The target was large ribosomal subunit protein uL23 from the Terrabacteria group: MHWRDIIRRPVVTEKSNLLADLNNQYTFVVHPRANKMQVKQAIELAWPNVRVEKIRIANMPAKRARRLRRVTIRKDGWKKAIVTLQPGNRIDLFEGV

The starting design was a 68-residue minibinder: DERRFNAKEDFAEYYIDKAEEAFQEFRRSQGLSPYKYSPEEFRKFFYANWFPNFKRKFEEYWAKLQAQ

The site had two parts. A helical stretch of the target offered Leu18, Leu19 and Leu22, bordered by Glu14, Lys15, Asp21 and Asn23. Beside it, strands presented Gln25, Glu53 through Arg56, Ile82 and Thr84. The binder's first helix reached both parts, while its second met only the helical stretch.

All structures and binding outcomes here were computed, not measured. Each candidate was made from the best design so far, called the template.

The first candidate changed Glu9 to Gln and Asp10 to Ala in the first helix, where both acids had formed salt bridges with target Arg56. Relative to the template, predicted binding was about the same, and the pair was not kept. Both bridges vanished, but Gln9 preserved the contacts with target Gln25 and Thr84, and binder Phe54 gained one with target Asn23.

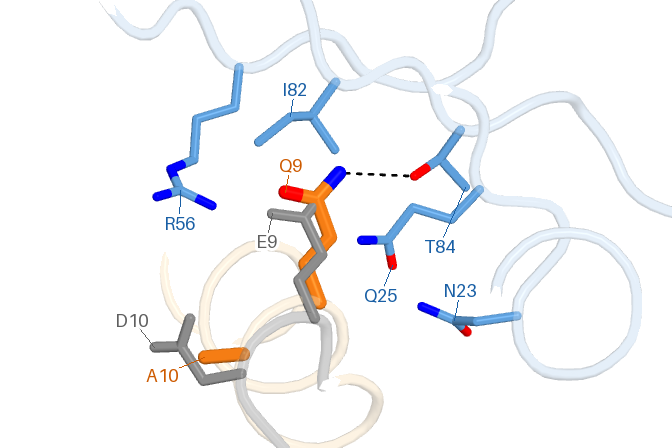
Glu9 to Gln and Asp10 to Ala near target Gln25, Arg56 and Thr84, with old side chains gray, new ones orange and target residues blue. Dashes in these pictures mark polar contacts in a single prediction; the text counts only contacts that most of the models share.

In the second helix, Arg43 to Leu and Phe46 to Asn replaced a salt bridge to target Glu14 and a ring lying against target Leu18 and Leu22. Given these substitutions, the binder was expected to bind far worse. It could not be placed reliably on the target. Lost cover for the leucines was a plausible cause, although neither change was tested alone.

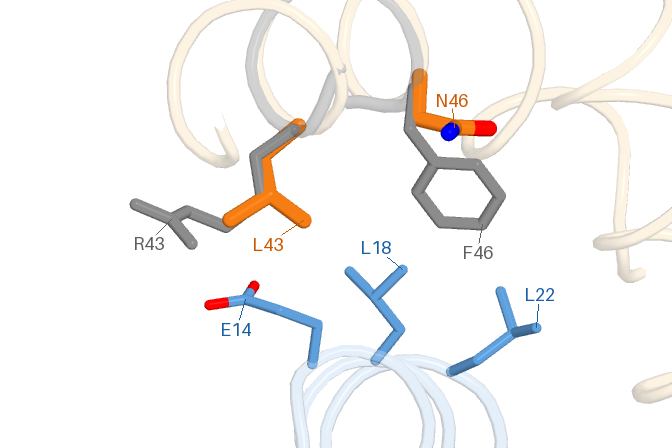
Arg43 to Leu and Phe46 to Asn, overlaid on the earlier pose beside target Glu14, Leu18 and Leu22.

Ile16 to Gln altered a first-helix residue nestled among target Lys15, Leu18, Leu19 and Leu22. Following this substitution, predicted binding was greatly reduced. No dependable arrangement emerged, probably because a polar amide suited these leucines poorly.

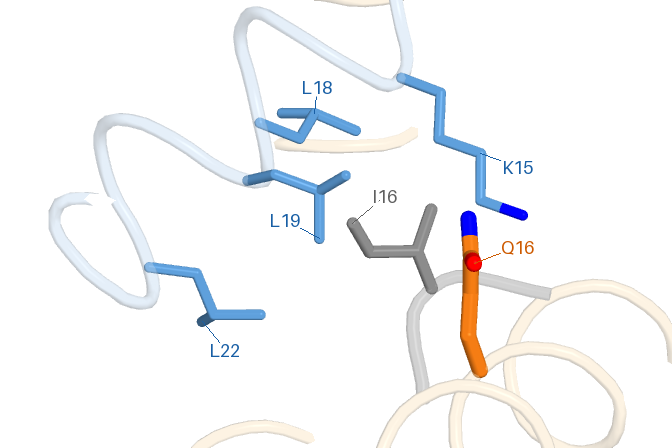
Ile16 to Gln, overlaid on the earlier pose beside target Lys15, Leu18, Leu19 and Leu22.

Asp10 to Ala was then tried alone, removing its bridge to target Arg56. Against the template, modelled binding deteriorated sharply, and the binder's position became uncertain. The lost bridge was not a sufficient explanation, since the same substitution had been tolerated alongside Gln9.

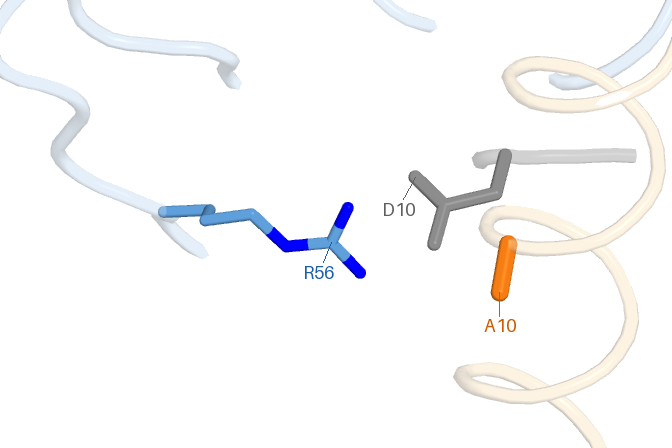
Asp10 to Ala beside target Arg56.

Tyr15 to Leu changed a first-helix residue that only grazed target Leu22. With leucine there, the binder was predicted to bind far worse and found no clear placement. So slight a contact did not explain this; the tyrosine may have supported the binder's own fold.

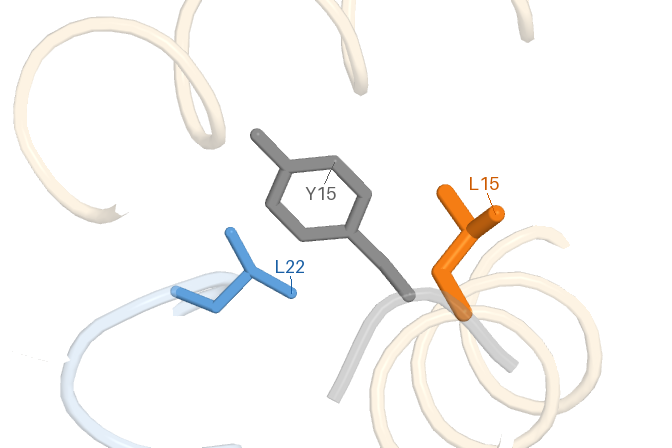
Tyr15 to Leu beside target Leu22.

The next candidate combined Glu9 to Ile with Ile16 to Val. Glu9 had engaged target Gln25, Arg56 and Thr84, and Ile16 the leucine patch. Following these substitutions, predicted binding was greatly enhanced, and this became the template. Ile9 lay against target Gln25, Arg56 and Ile82, while Val16 retained its predecessor's neighbours except Leu22. Other contacts shifted, with binder Phe5 reaching target Ile55, binder Phe42 reaching target Leu18, and binder Glu13 hydrogen bonding to target Gln25. Nonpolar packing on the strands may have outweighed the lost salt bridge, but neither substitution could be credited alone.

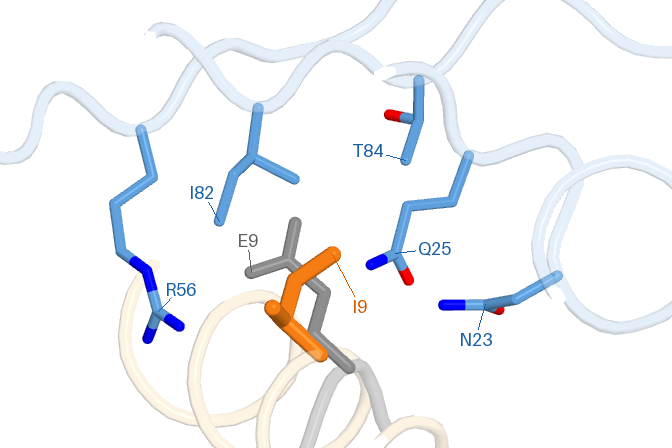
Glu9 to Ile among target Gln25, Arg56, Ile82 and Thr84.

Glu2 to Lys reversed a charge paired with target Lys36 and Lys54, while Ile9 to Val shortened the residue against target Gln25, Arg56 and Ile82. Relative to the new template, computed binding deteriorated. Val9 kept those neighbours, but Lys2 made no lasting contact. Charge repulsion, looser packing or both could have been responsible.

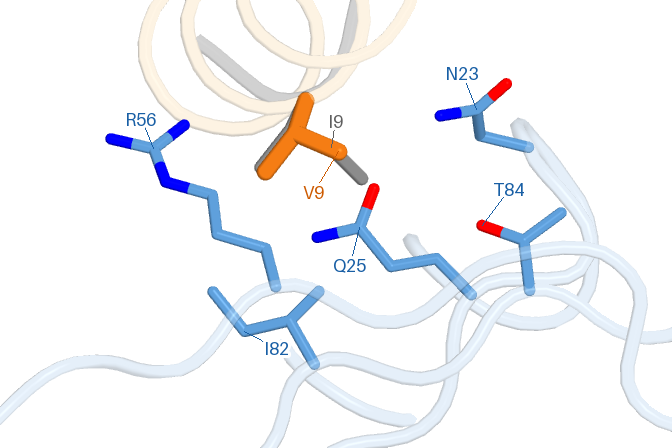
Ile9 to Val near target Gln25, Arg56 and Ile82.

Pro39 to Gly removed a second-helix ring resting on target Glu14. This candidate was expected to bind about as well as the template, which was retained. Glycine scarcely reached the glutamate, suggesting that this contact mattered little.

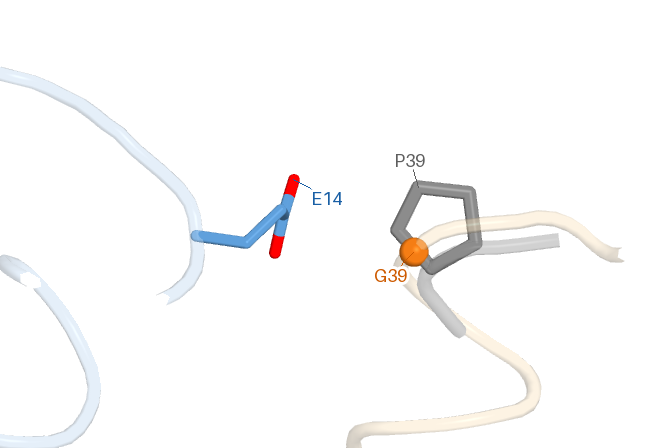
Pro39 to Gly beside target Glu14.

Ala12 to Ile and Phe54 to Gln changed residues touching target Asn23 and Leu22, respectively. Afterward, predicted binding was much reduced, with no trustworthy model of the complex. Crowding at position 12 or lost hydrophobic contact at 54 might have accounted for it.

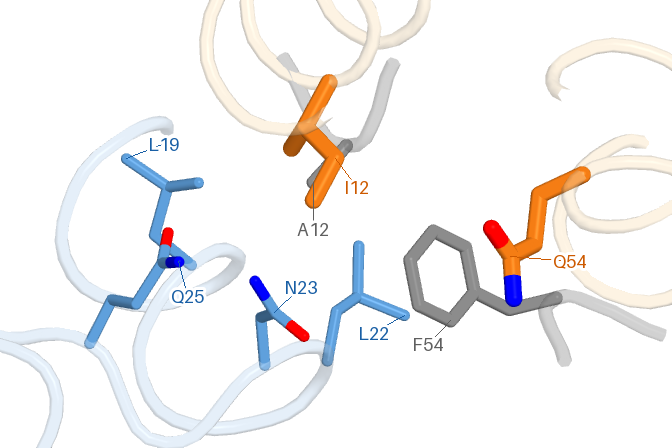
Ala12 to Ile and Phe54 to Gln near target Leu19, Leu22, Asn23 and Gln25.

Asn6 to Trp enlarged a first-helix residue that had just brushed target Arg56. Compared with the template, modelled binding declined. Trp6 met target Ile55 and Arg56, but these lost contact with binder Phe5 and Ile9, respectively, and binder Glu2 lost target Lys36. The large ring apparently displaced its neighbours.

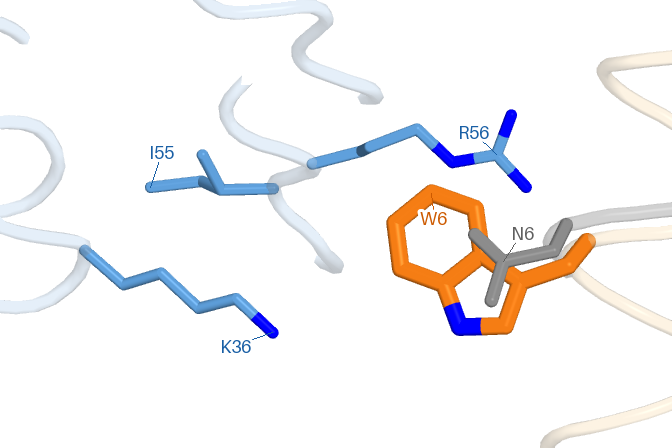
Asn6 to Trp near target Lys36, Ile55 and Arg56.

Asn6 to Gln lengthened the same side chain by target Arg56 while keeping its amide. Given glutamine, the binder was expected to bind far worse. Gln6 still only brushed the arginine, and binder Val16 lost target Lys15, changes too small to explain the result.

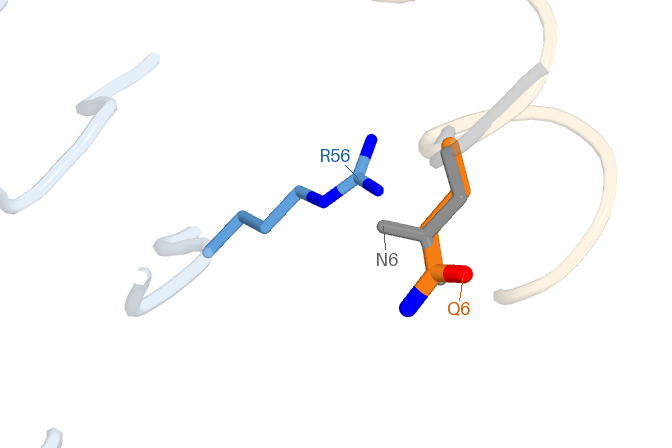
Asn6 to Gln beside target Arg56.

Asn6 to Tyr put a phenol at that marginal contact. Following the substitution, predicted binding was greatly reduced. Tyr6 hydrogen bonded to target Lys36 and leaned on Arg56, while binder Glu2 and Phe5 lost target Lys36 and Ile55, respectively. Every replacement tried here was larger than asparagine, so added size may have been the shared difficulty.

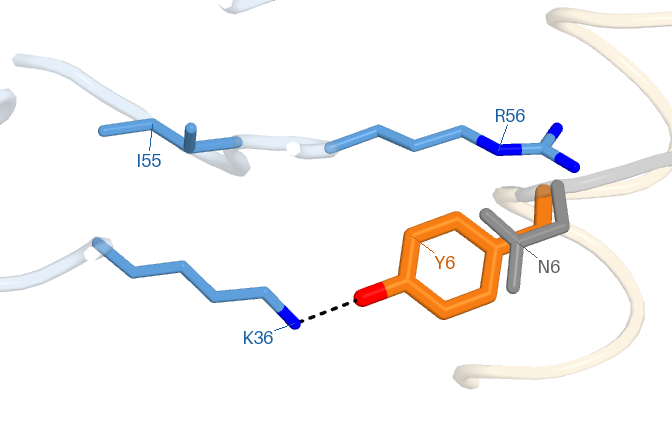
Asn6 to Tyr near target Lys36, Ile55 and Arg56.

Tyr47 to Lys replaced a second-helix ring that touched target Leu18 and hydrogen bonded to target Asp21. Relative to the template, predicted binding was essentially unchanged, and tyrosine was retained. Lys47 formed a salt bridge with that aspartate, perhaps offsetting the lost leucine contact.

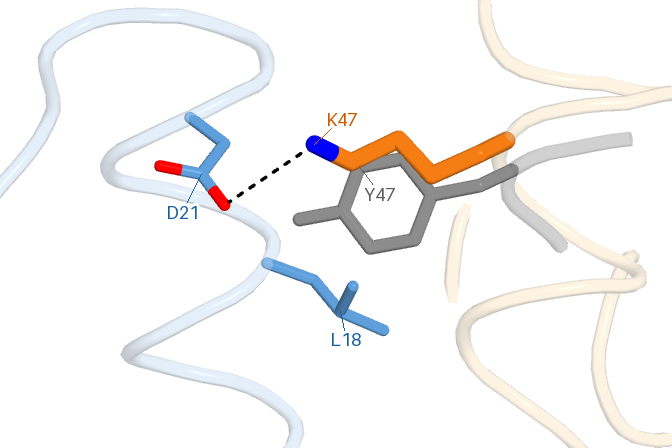
Tyr47 to Lys beside target Leu18 and Asp21.

Phe5 to Arg exchanged a first-helix ring lying across target Lys54, Ile55, Arg56 and Thr84. With arginine, the binder was predicted to bind worse. Arg5 bridged to target Glu53 but kept only Lys54 of its former partners, and binder Glu2 lost target Lys36. The new ion pair seemed a poor trade for broad packing.

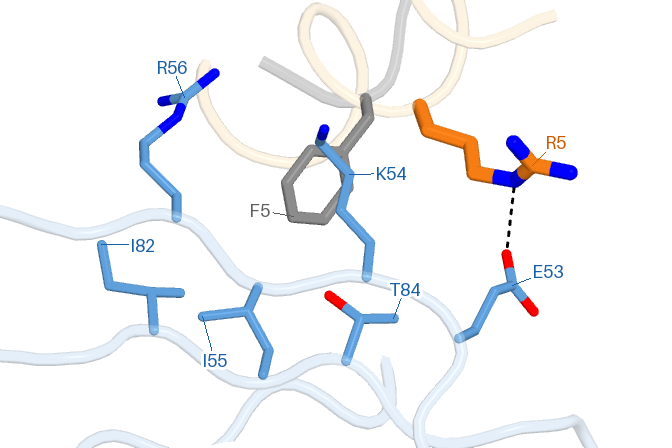
Phe5 to Arg near target Glu53, Lys54, Ile55, Arg56 and Thr84.

Ile9 to Gln came with Glu13 to Ser. Ile9 had rested on the strands, while Glu13 touched target Lys15, Leu19 and Gln25. Following the pair, computed binding was reduced. Gln9 hydrogen bonded to target Arg56 and Thr84 but left Ile82, and Ser13 made only a hydrogen bond to target Lys15. These bonds probably failed to repay the lost packing, though the two effects were not separated.

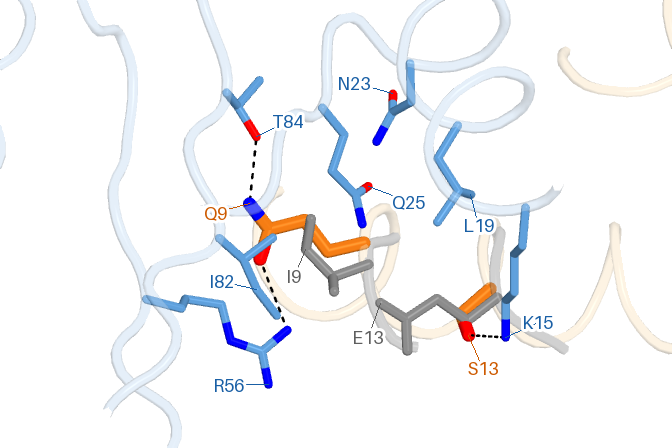
Ile9 to Gln and Glu13 to Ser near target Lys15, Leu19, Gln25, Arg56, Ile82 and Thr84.

Glu2 to Trp and Val16 to Trp replaced the partner of target Lys36 and Lys54 and the residue tucked against target Lys15, Leu18 and Leu19. Against the template, predicted binding deteriorated severely, leaving no well-defined complex. Trp16 may have been too bulky, and the loss of Glu2's charge may have contributed.

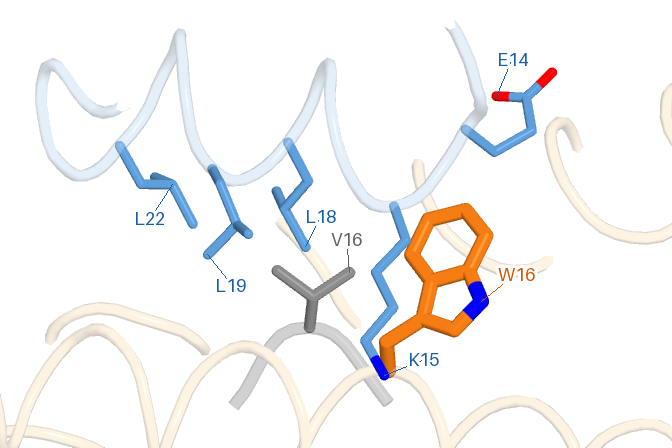
Val16 to Trp among target Lys15, Leu18, Leu19 and Leu22.

Phe5 to Trp enlarged the ring over target Lys54, Ile55, Arg56 and Thr84. Given tryptophan, the binder was expected to bind better, and this became the template. Trp5 kept those contacts and added a hydrogen bond to target Thr84. The indole likely helped by supplying a donor without sacrificing packing.

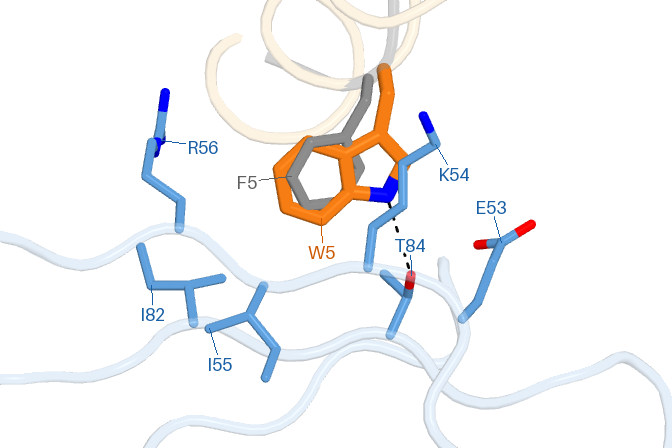
Phe5 to Trp near target Lys54, Ile55, Arg56 and Thr84.

Asp1 to Asn and Phe42 to Asn changed a terminal residue skimming target Lys54 and a second-helix ring against target Leu18. Following these substitutions, predicted binding was greatly reduced. Neither asparagine held a steady contact, and despite some new contacts elsewhere, binder Trp5 lost target Ile55, Arg56 and its hydrogen bond to Thr84. Removing the ring may have let the binder shift, although that substitution was not isolated.

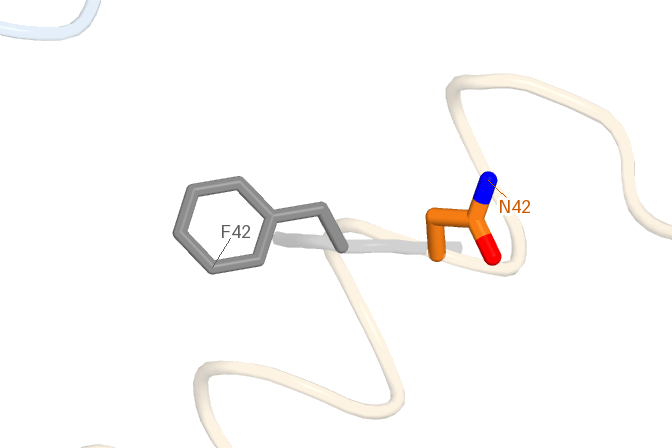
Phe42 to Asn, with the old binder overlaid on the new pose and no target residue close enough to draw.

The best design carried Phe5 to Trp, Glu9 to Ile and Ile16 to Val. It had a confidently modelled interface and was predicted to bind far better than the start: DERRWNAKIDFAEYYVDKAEEAFQEFRRSQGLSPYKYSPEEFRKFFYANWFPNFKRKFEEYWAKLQAQ

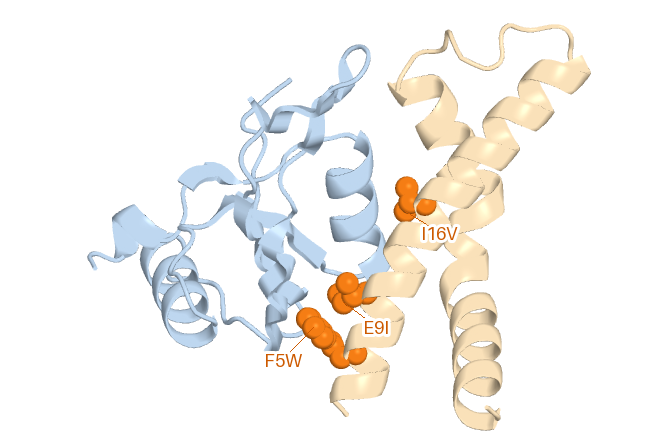
The final complex, with the target pale blue, the binder pale orange and side chains differing from the start as orange spheres.

Overall, the predictions favored hydrophobic packing on both parts of the site. On the strands, this meant a broad aromatic at binder position 5, preferably tryptophan bonding to target Thr84, and isoleucine at 9 reaching target Ile82. Over the target's leucines, it meant a compact, branched nonpolar residue at 16, with phenylalanines retained at 42, 46, 51 and 54, although their individual worth was untested. Around this core, the favored design kept acids at 2, 10 and 17 facing the target's lysines and Arg56, and Glu13 bonding to target Gln25. Binder position 39 tolerated glycine, and 47 accepted either tyrosine or lysine opposite target Asp21.

The predictions disfavored polar amides in place of the hydrophobic residues over the leucines, larger residues at binder position 6, and leucine in place of binder Tyr15. They also weighed against new hydrogen bonds or salt bridges gained at the expense of packing on the strands.